# Shaping a minibinder for a Streptomyces acetyltransferase

Our target was a GNAT family N-acetyltransferase from Streptomyces, possibly a single domain of the full protein. The site consisted mainly of an exposed strand, the loop following it and a second loop nearby.

Here is the target sequence: MEIRKGSAADIPAIVGLFDGAMEWLVSQGRTGQWGERPWSQRPRAVAMVEEYVAKGVPWIAETDGIPVGTLTLSEGPGSYVEPAGEPERYVHLLAARHGSGAGAALLAHAVQETRRAGIPLLRVDCYAGDDGKLVAFYEANGFVRTEAFIGPDGVWPGQVLARRV

And here is the starting binder, 86 residues long: SPKSIKDLAGGERMKELIETLKRALKKNDEVEQEDIDKIVEILKEKVAEHDGSELVIKYIVKKGAKIRVLVKLVDGEPELWMIIKR

Computed backbone of the complex, before any changes:
Amino acid sequence: MEIRKGSAADIPAIVGLFDGAMEWLVSQGRTGQWGERPWSQRPRAVAMVEEYVAKGVPWIAETDGIPVGTLTLSEGPGSYVEPAGEPERYVHLLAARHGSGAGAALLAHAVQETRRAGIPLLRVDCYAGDDGKLVAFYEANGFVRTEAFIGPDGVWPGQVLARRV
Amino acid sequence: SPKSIKDLAGGERMKELIETLKRALKKNDEVEQEDIDKIVEILKEKVAEHDGSELVIKYIVKKGAKIRVLVKLVDGEPELWMIIKR
């Protein structure tokens, strides 16, 4: 598995990874994280991906030249989270094919990029529903919980997590 | 469709926004009704004068928890995000 720096040209592949990850979640009865409608059919979801990719650095995990995961690394959180008050890096748009191992590999890569930049703090936020499955994934990858939040319309439970690197 | 936060003032979307905020605040045991009433009054005042598409409200409840509320217009529809931090 190879991890490469992406660009705006990778946005169709990034959206396709979210479509695939969401399809898997739906097959498991899990619709609270990203809904049920493919992101490729939702102009607002595509626009959100475009915005994050433009403001940050997308990374693509590939196996045999096929994208199996992505994340976008930026210098801070969305406006709903207070900046850390110190230099930081922030993970956005993490998606991986189920069972590929790309999620953990991309987080390890984000840690290395953060260290290479001389930045001591890497943060992320995620959906905290589904009995905390995604939160547990980040905890297994060295992140610790900080603040919880409630997202749009008071029904989306979220969790911020941090890792000193 | 509203193009700035102040366009929400006095409308049905503002009423829905207030009810969403109240429900979110009531889920936290550290937030008392007096805190909720004050936060809602601050929201009403700030919305009425805010020309931007994003409004952040910070508040410290009586028991000391810190609240950050974001109201953001997305394609003319308001979204509410909230963090309560000890």

All the structures and binding outcomes we will discuss were computed rather than measured.

On the target, the strand ran from E147 to I150, its loop from G151 to V155, and the second loop from S79 to E82. The binder faced them with a helix and three strands. Each variant was made from, and compared with, the best design up to that point, which I'll call the current lead.

## E79→L and M82→V

With E79→L and M82→V together in its third strand, the binder was predicted to bind more strongly than the starting design. L79 gave up the glutamate's salt bridge to target R44 but still rested against P152. V82 kept the backbone hydrogen bond to target I150.

Nearby, binder I84 gained a backbone hydrogen bond to target A148, and binder A24 met target I150, although a few other contacts disappeared. Longer strand pairing may explain the gain, but we cannot credit either change separately. Both were carried forward.

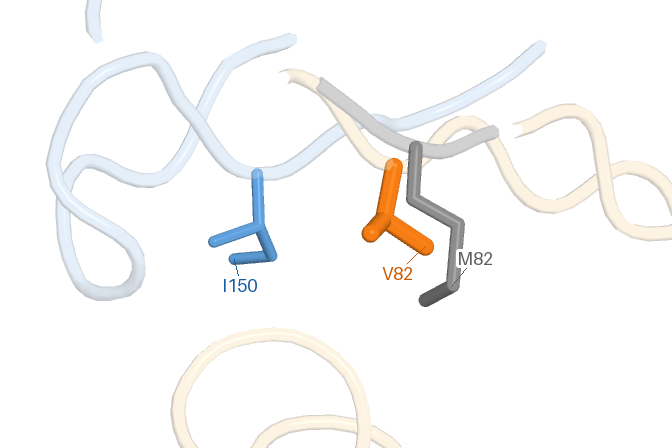
The binder's M82→V change beside target I150, with the old side chain in gray, the new one in orange and the target in blue. Throughout, dashed lines are the polar contacts of just the one model drawn; the text follows the consensus of the predictions, so the two can differ.

## L80→F

Predicted affinity decreased following L80→F, also in the third strand. The leucine had only grazed target I150, G151 and P152. The phenylalanine lay against target D153 and G154, with a backbone hydrogen bond to D153.

But look at the binder's helix: R23 lost its hydrogen bond to target D153, while A24 and K27 came away from target I150. The ring may have made its contacts at the helix's expense. The current lead kept L80.

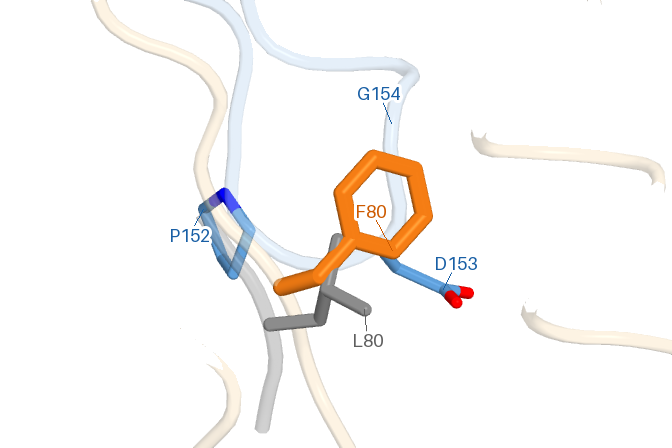
Binder L80→F with target P152, D153 and G154.

## A24→T

For modelled binding, the helix change A24→T was detrimental. Threonine touched target I150, as alanine had, but binder K27 traded its packing against target I150 and V155 for a hydrogen bond to G154. Binder R23 again lost its bond to target D153. A branched side chain probably fitted this close approach less well, and A24 stayed.

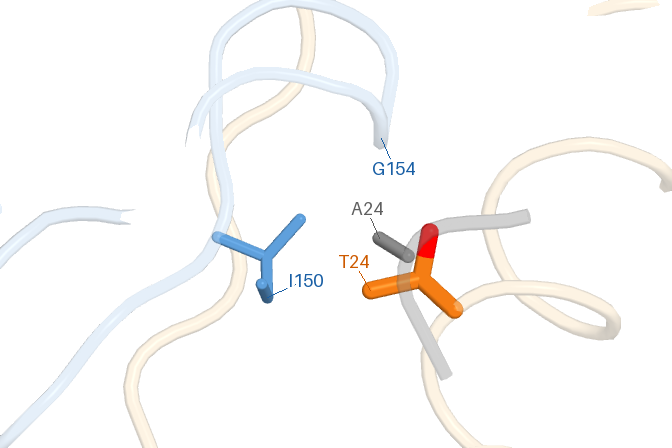
Binder A24→T with target I150 and G154.

## I83→S

The I83→S variant was predicted to bind far more tightly than the current lead. In the third strand, isoleucine had touched target Y80, E147 and F149. Serine touched only F149, and binder D75 gained a salt bridge to target R44.

How could less packing help? Perhaps the bulky isoleucine had crowded the paired strands, though the contacts alone don't explain so large a gain. This variant became the current lead.

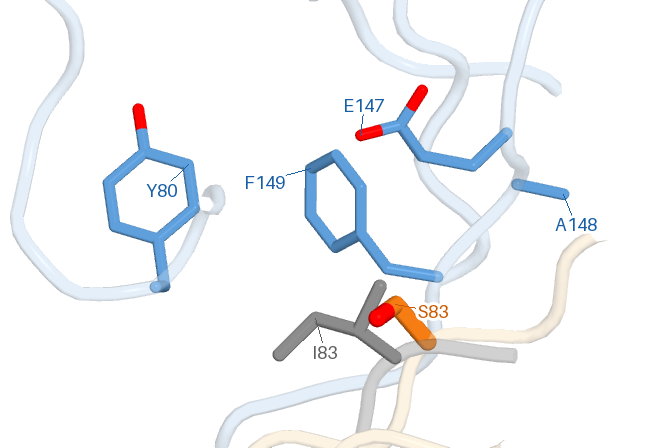
Binder I83→S with target Y80, E147, A148 and F149.

## K27→T and W81→F

Given K27→T in the helix and W81→F in the third strand, the binder was expected to bind less strongly. T27 kept the lysine's contact with target I150 but no longer reached V155. F81 kept the tryptophan's contacts with target Y80, G151 and P152 but missed F149. Both replacements were shorter, and either or both could have been responsible. Neither was kept.

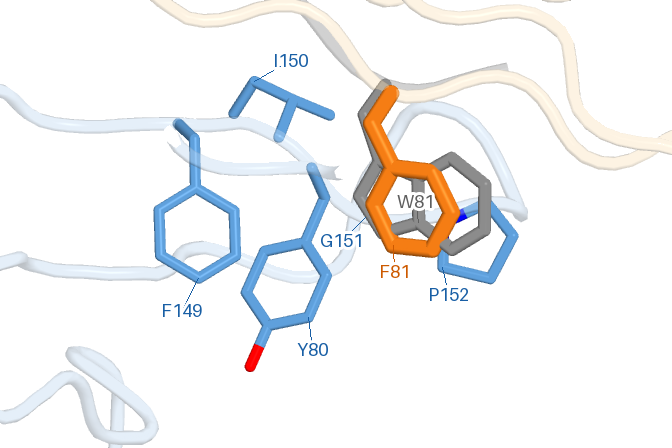
Binder W81→F with target Y80 and F149 through P152.

## A24→K

Computed affinity fell sharply following A24→K. The lysine still touched target I150 and even added a hydrogen bond to the backbone of G151. Its binder neighbour R23, however, lost hold of target D153 and V155. Put this beside the threonine result, and the likely lesson is that the helix had little room here for anything larger than alanine. The current lead stood.

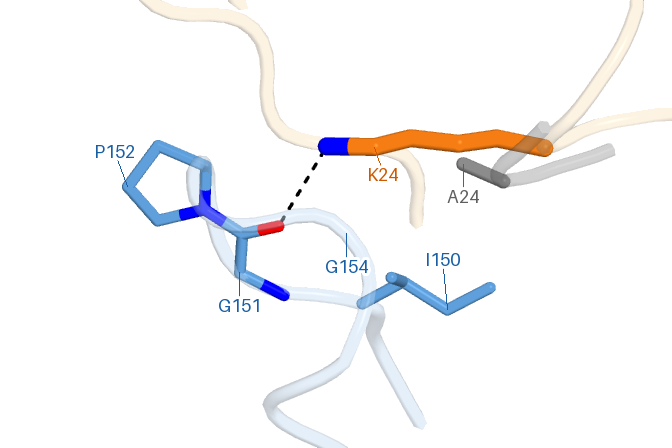
Binder A24→K with target I150, G151, P152 and G154.

## W81→S

W81→S was severely detrimental to predicted binding. Tryptophan had spanned target Y80, F149, G151 and P152, linking both sides of the site. With serine, the binder could not be placed reliably, so we have no new contacts to inspect. Presumably a small polar group could not replace that broad ring surface. W81 was retained.

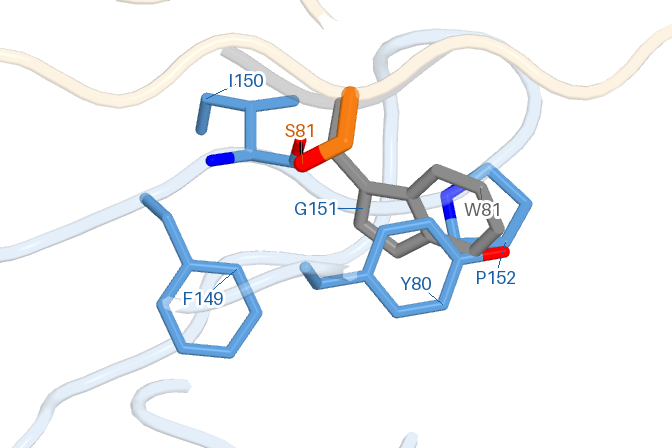
Binder W81→S with target Y80 and F149 through P152.

## N28→F

The N28→F variant was modelled as binding more tightly than the current lead. The asparagine, in a loop just beyond the helix, had made no consistent contact. Phenylalanine settled against target A148, F149 and I150, plausibly covering a nonpolar patch along the strand.

Binder K72 also gained a hydrogen bond to target S79, and binder I84 packed against target A148. The binder's D75 salt bridge disappeared, as did the contact between its W81 and target F149. F28 joined the current lead.

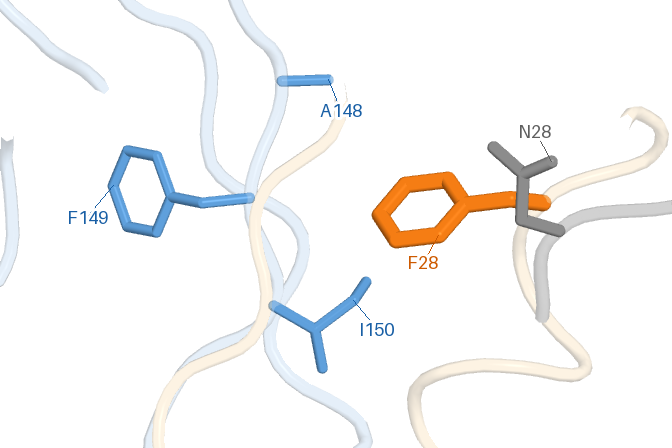
Binder N28→F with target A148, F149 and I150.

## L80→V

With L80→V, the binder was predicted to bind about as strongly as before. Like leucine, valine merely brushed target I150, G151 and P152. Binder T20 reached target D153 and binder D75 regained its salt bridge, without evident benefit. The side chain at 80 seemed to contribute little directly, and leucine stayed.

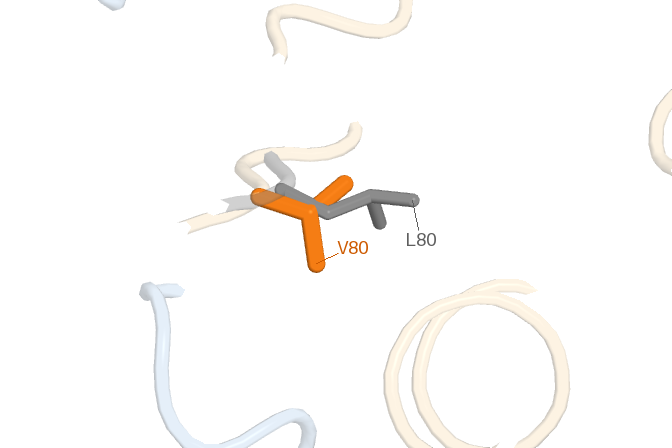
Binder L80→V, with no target residue near enough to be drawn.

## K72→E

Predicted affinity dropped steeply following K72→E in the second strand. Lysine had made a hydrogen bond to target S79, whereas the glutamate variant gave no trustworthy bound arrangement. Glutamate cannot donate that bond, and its negative charge may have been unwelcome near the loop carrying target E82. The current lead kept K72.

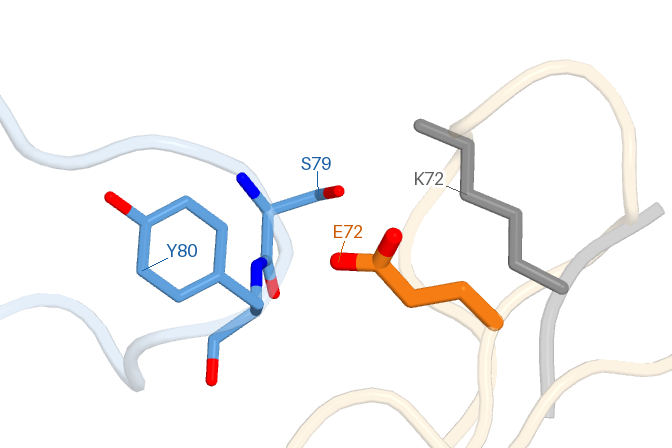
Binder K72→E, laid onto the earlier design's pose, with target S79 and Y80.

## I18→L

For computed binding, I18→L was essentially neutral. Neither side chain at this helix position made lasting contact with the target, which fits a mild swap away from the interface. The change was not carried forward.

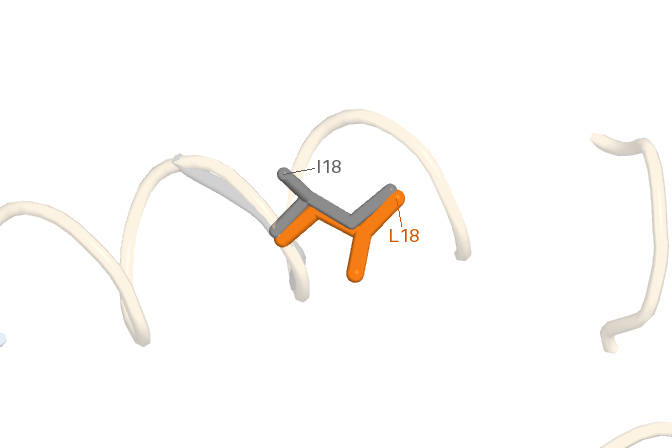
Binder I18→L, with no target residue close enough to show.

## L70→R

The L70→R variant was expected to bind less tightly than the current lead. In the second strand, leucine had rested against target S79. Arginine instead touched target Y80 and formed a salt bridge with E82, while binder K58 lost its own bridge to that same glutamate. The arginine seems to have displaced an existing partner while giving up the leucine's packing. L70 remained.

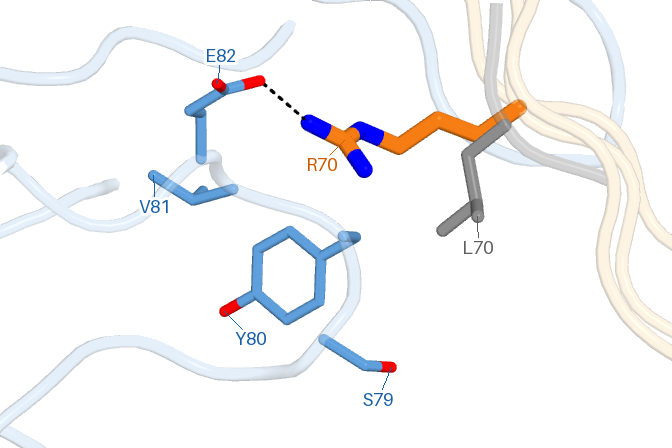
Binder L70→R with target S79, Y80, V81 and E82.

## F28→S

With F28→S in its loop, the binder was predicted to bind less strongly. The ring's contacts with target A148, F149 and I150 vanished, and binder I84 stopped packing against target A148. Serine, like the original asparagine, found no steady partner, supporting the idea that this position benefited from a large nonpolar surface. F28 stayed.

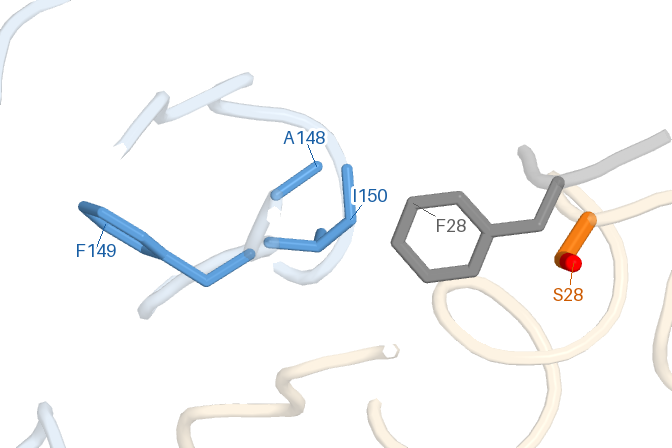
Binder F28→S with target A148, F149 and I150.

## W81→K

Modelled affinity decreased greatly following W81→K. In the current lead, tryptophan lay against target Y80, G151 and P152; with lysine, no dependable placement emerged. Lysine is long, but it is also flexible and charged. Together with the serine result, this suggested a need for a flat aromatic face, and W81 was kept.

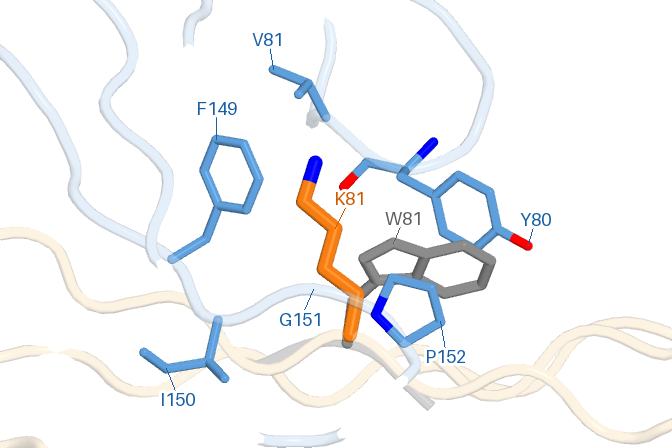
Binder W81→K with target Y80, V81 and F149 through P152.

## L80→M

L80→M was roughly neutral for predicted binding. Methionine skimmed the same target residues as leucine, plus D153. Binder D75 regained target R44 and binder W81 regained target F149, while binder R23 slipped off target V155. A flexible chain was apparently tolerated where the rigid phenylalanine had not been. The current lead was unchanged.

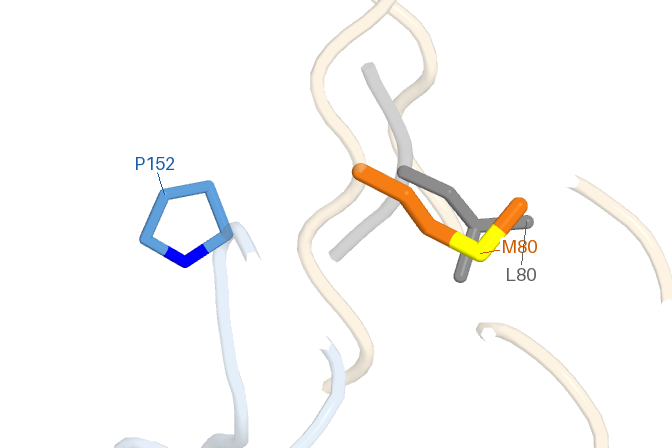
Binder L80→M with target P152.

## The design with E79→L, M82→V, I83→S and N28→F

The best design overall carried these four changes. It was predicted to bind far better than the starting binder, and its interface was modelled with confidence.

Here is its sequence: SPKSIKDLAGGERMKELIETLKRALKKFDEVEQEDIDKIVEILKEKVAEHDGSELVIKYIVKKGAKIRVLVKLVDGEPLLWVSIKR

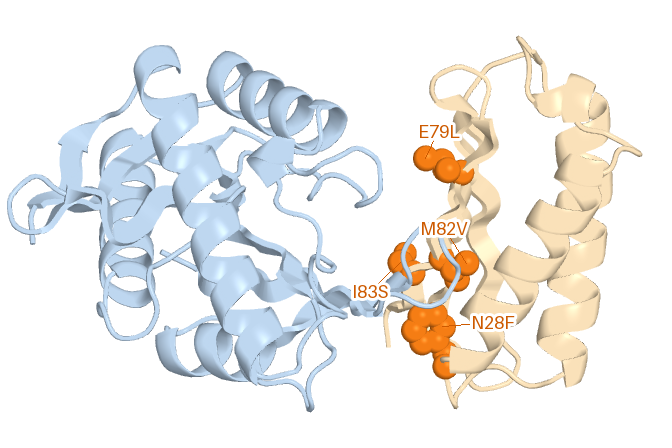
The whole final complex, with the target in pale blue, the binder in pale orange and the side chains that differ from the start as orange spheres.

So what did this target want from a binder? The predictions favored a strand paired with the target's own, with backbone hydrogen bonds from binder V82 and I84 to target I150 and A148. Along that binder strand, they favored tryptophan at 81, against target Y80, G151 and P152, and a small serine over isoleucine at 83. The binder's L79 and V82 were supported only as a pair.

Around that core, they favored phenylalanine at binder position 28 to cover the target strand, and a small alanine at 24 beside target I150. Facing the second loop, they favored the binder's L70 and K72 at target S79, with binder K58 left to pair with target E82.

They disfavored small polar or charged replacements for binder W81, larger residues at 24, phenylalanine at 80, arginine at 70 and a negative charge at 72. Several variants gained a hydrogen bond or salt bridge and still fared worse, so weigh each new contact against those it displaces.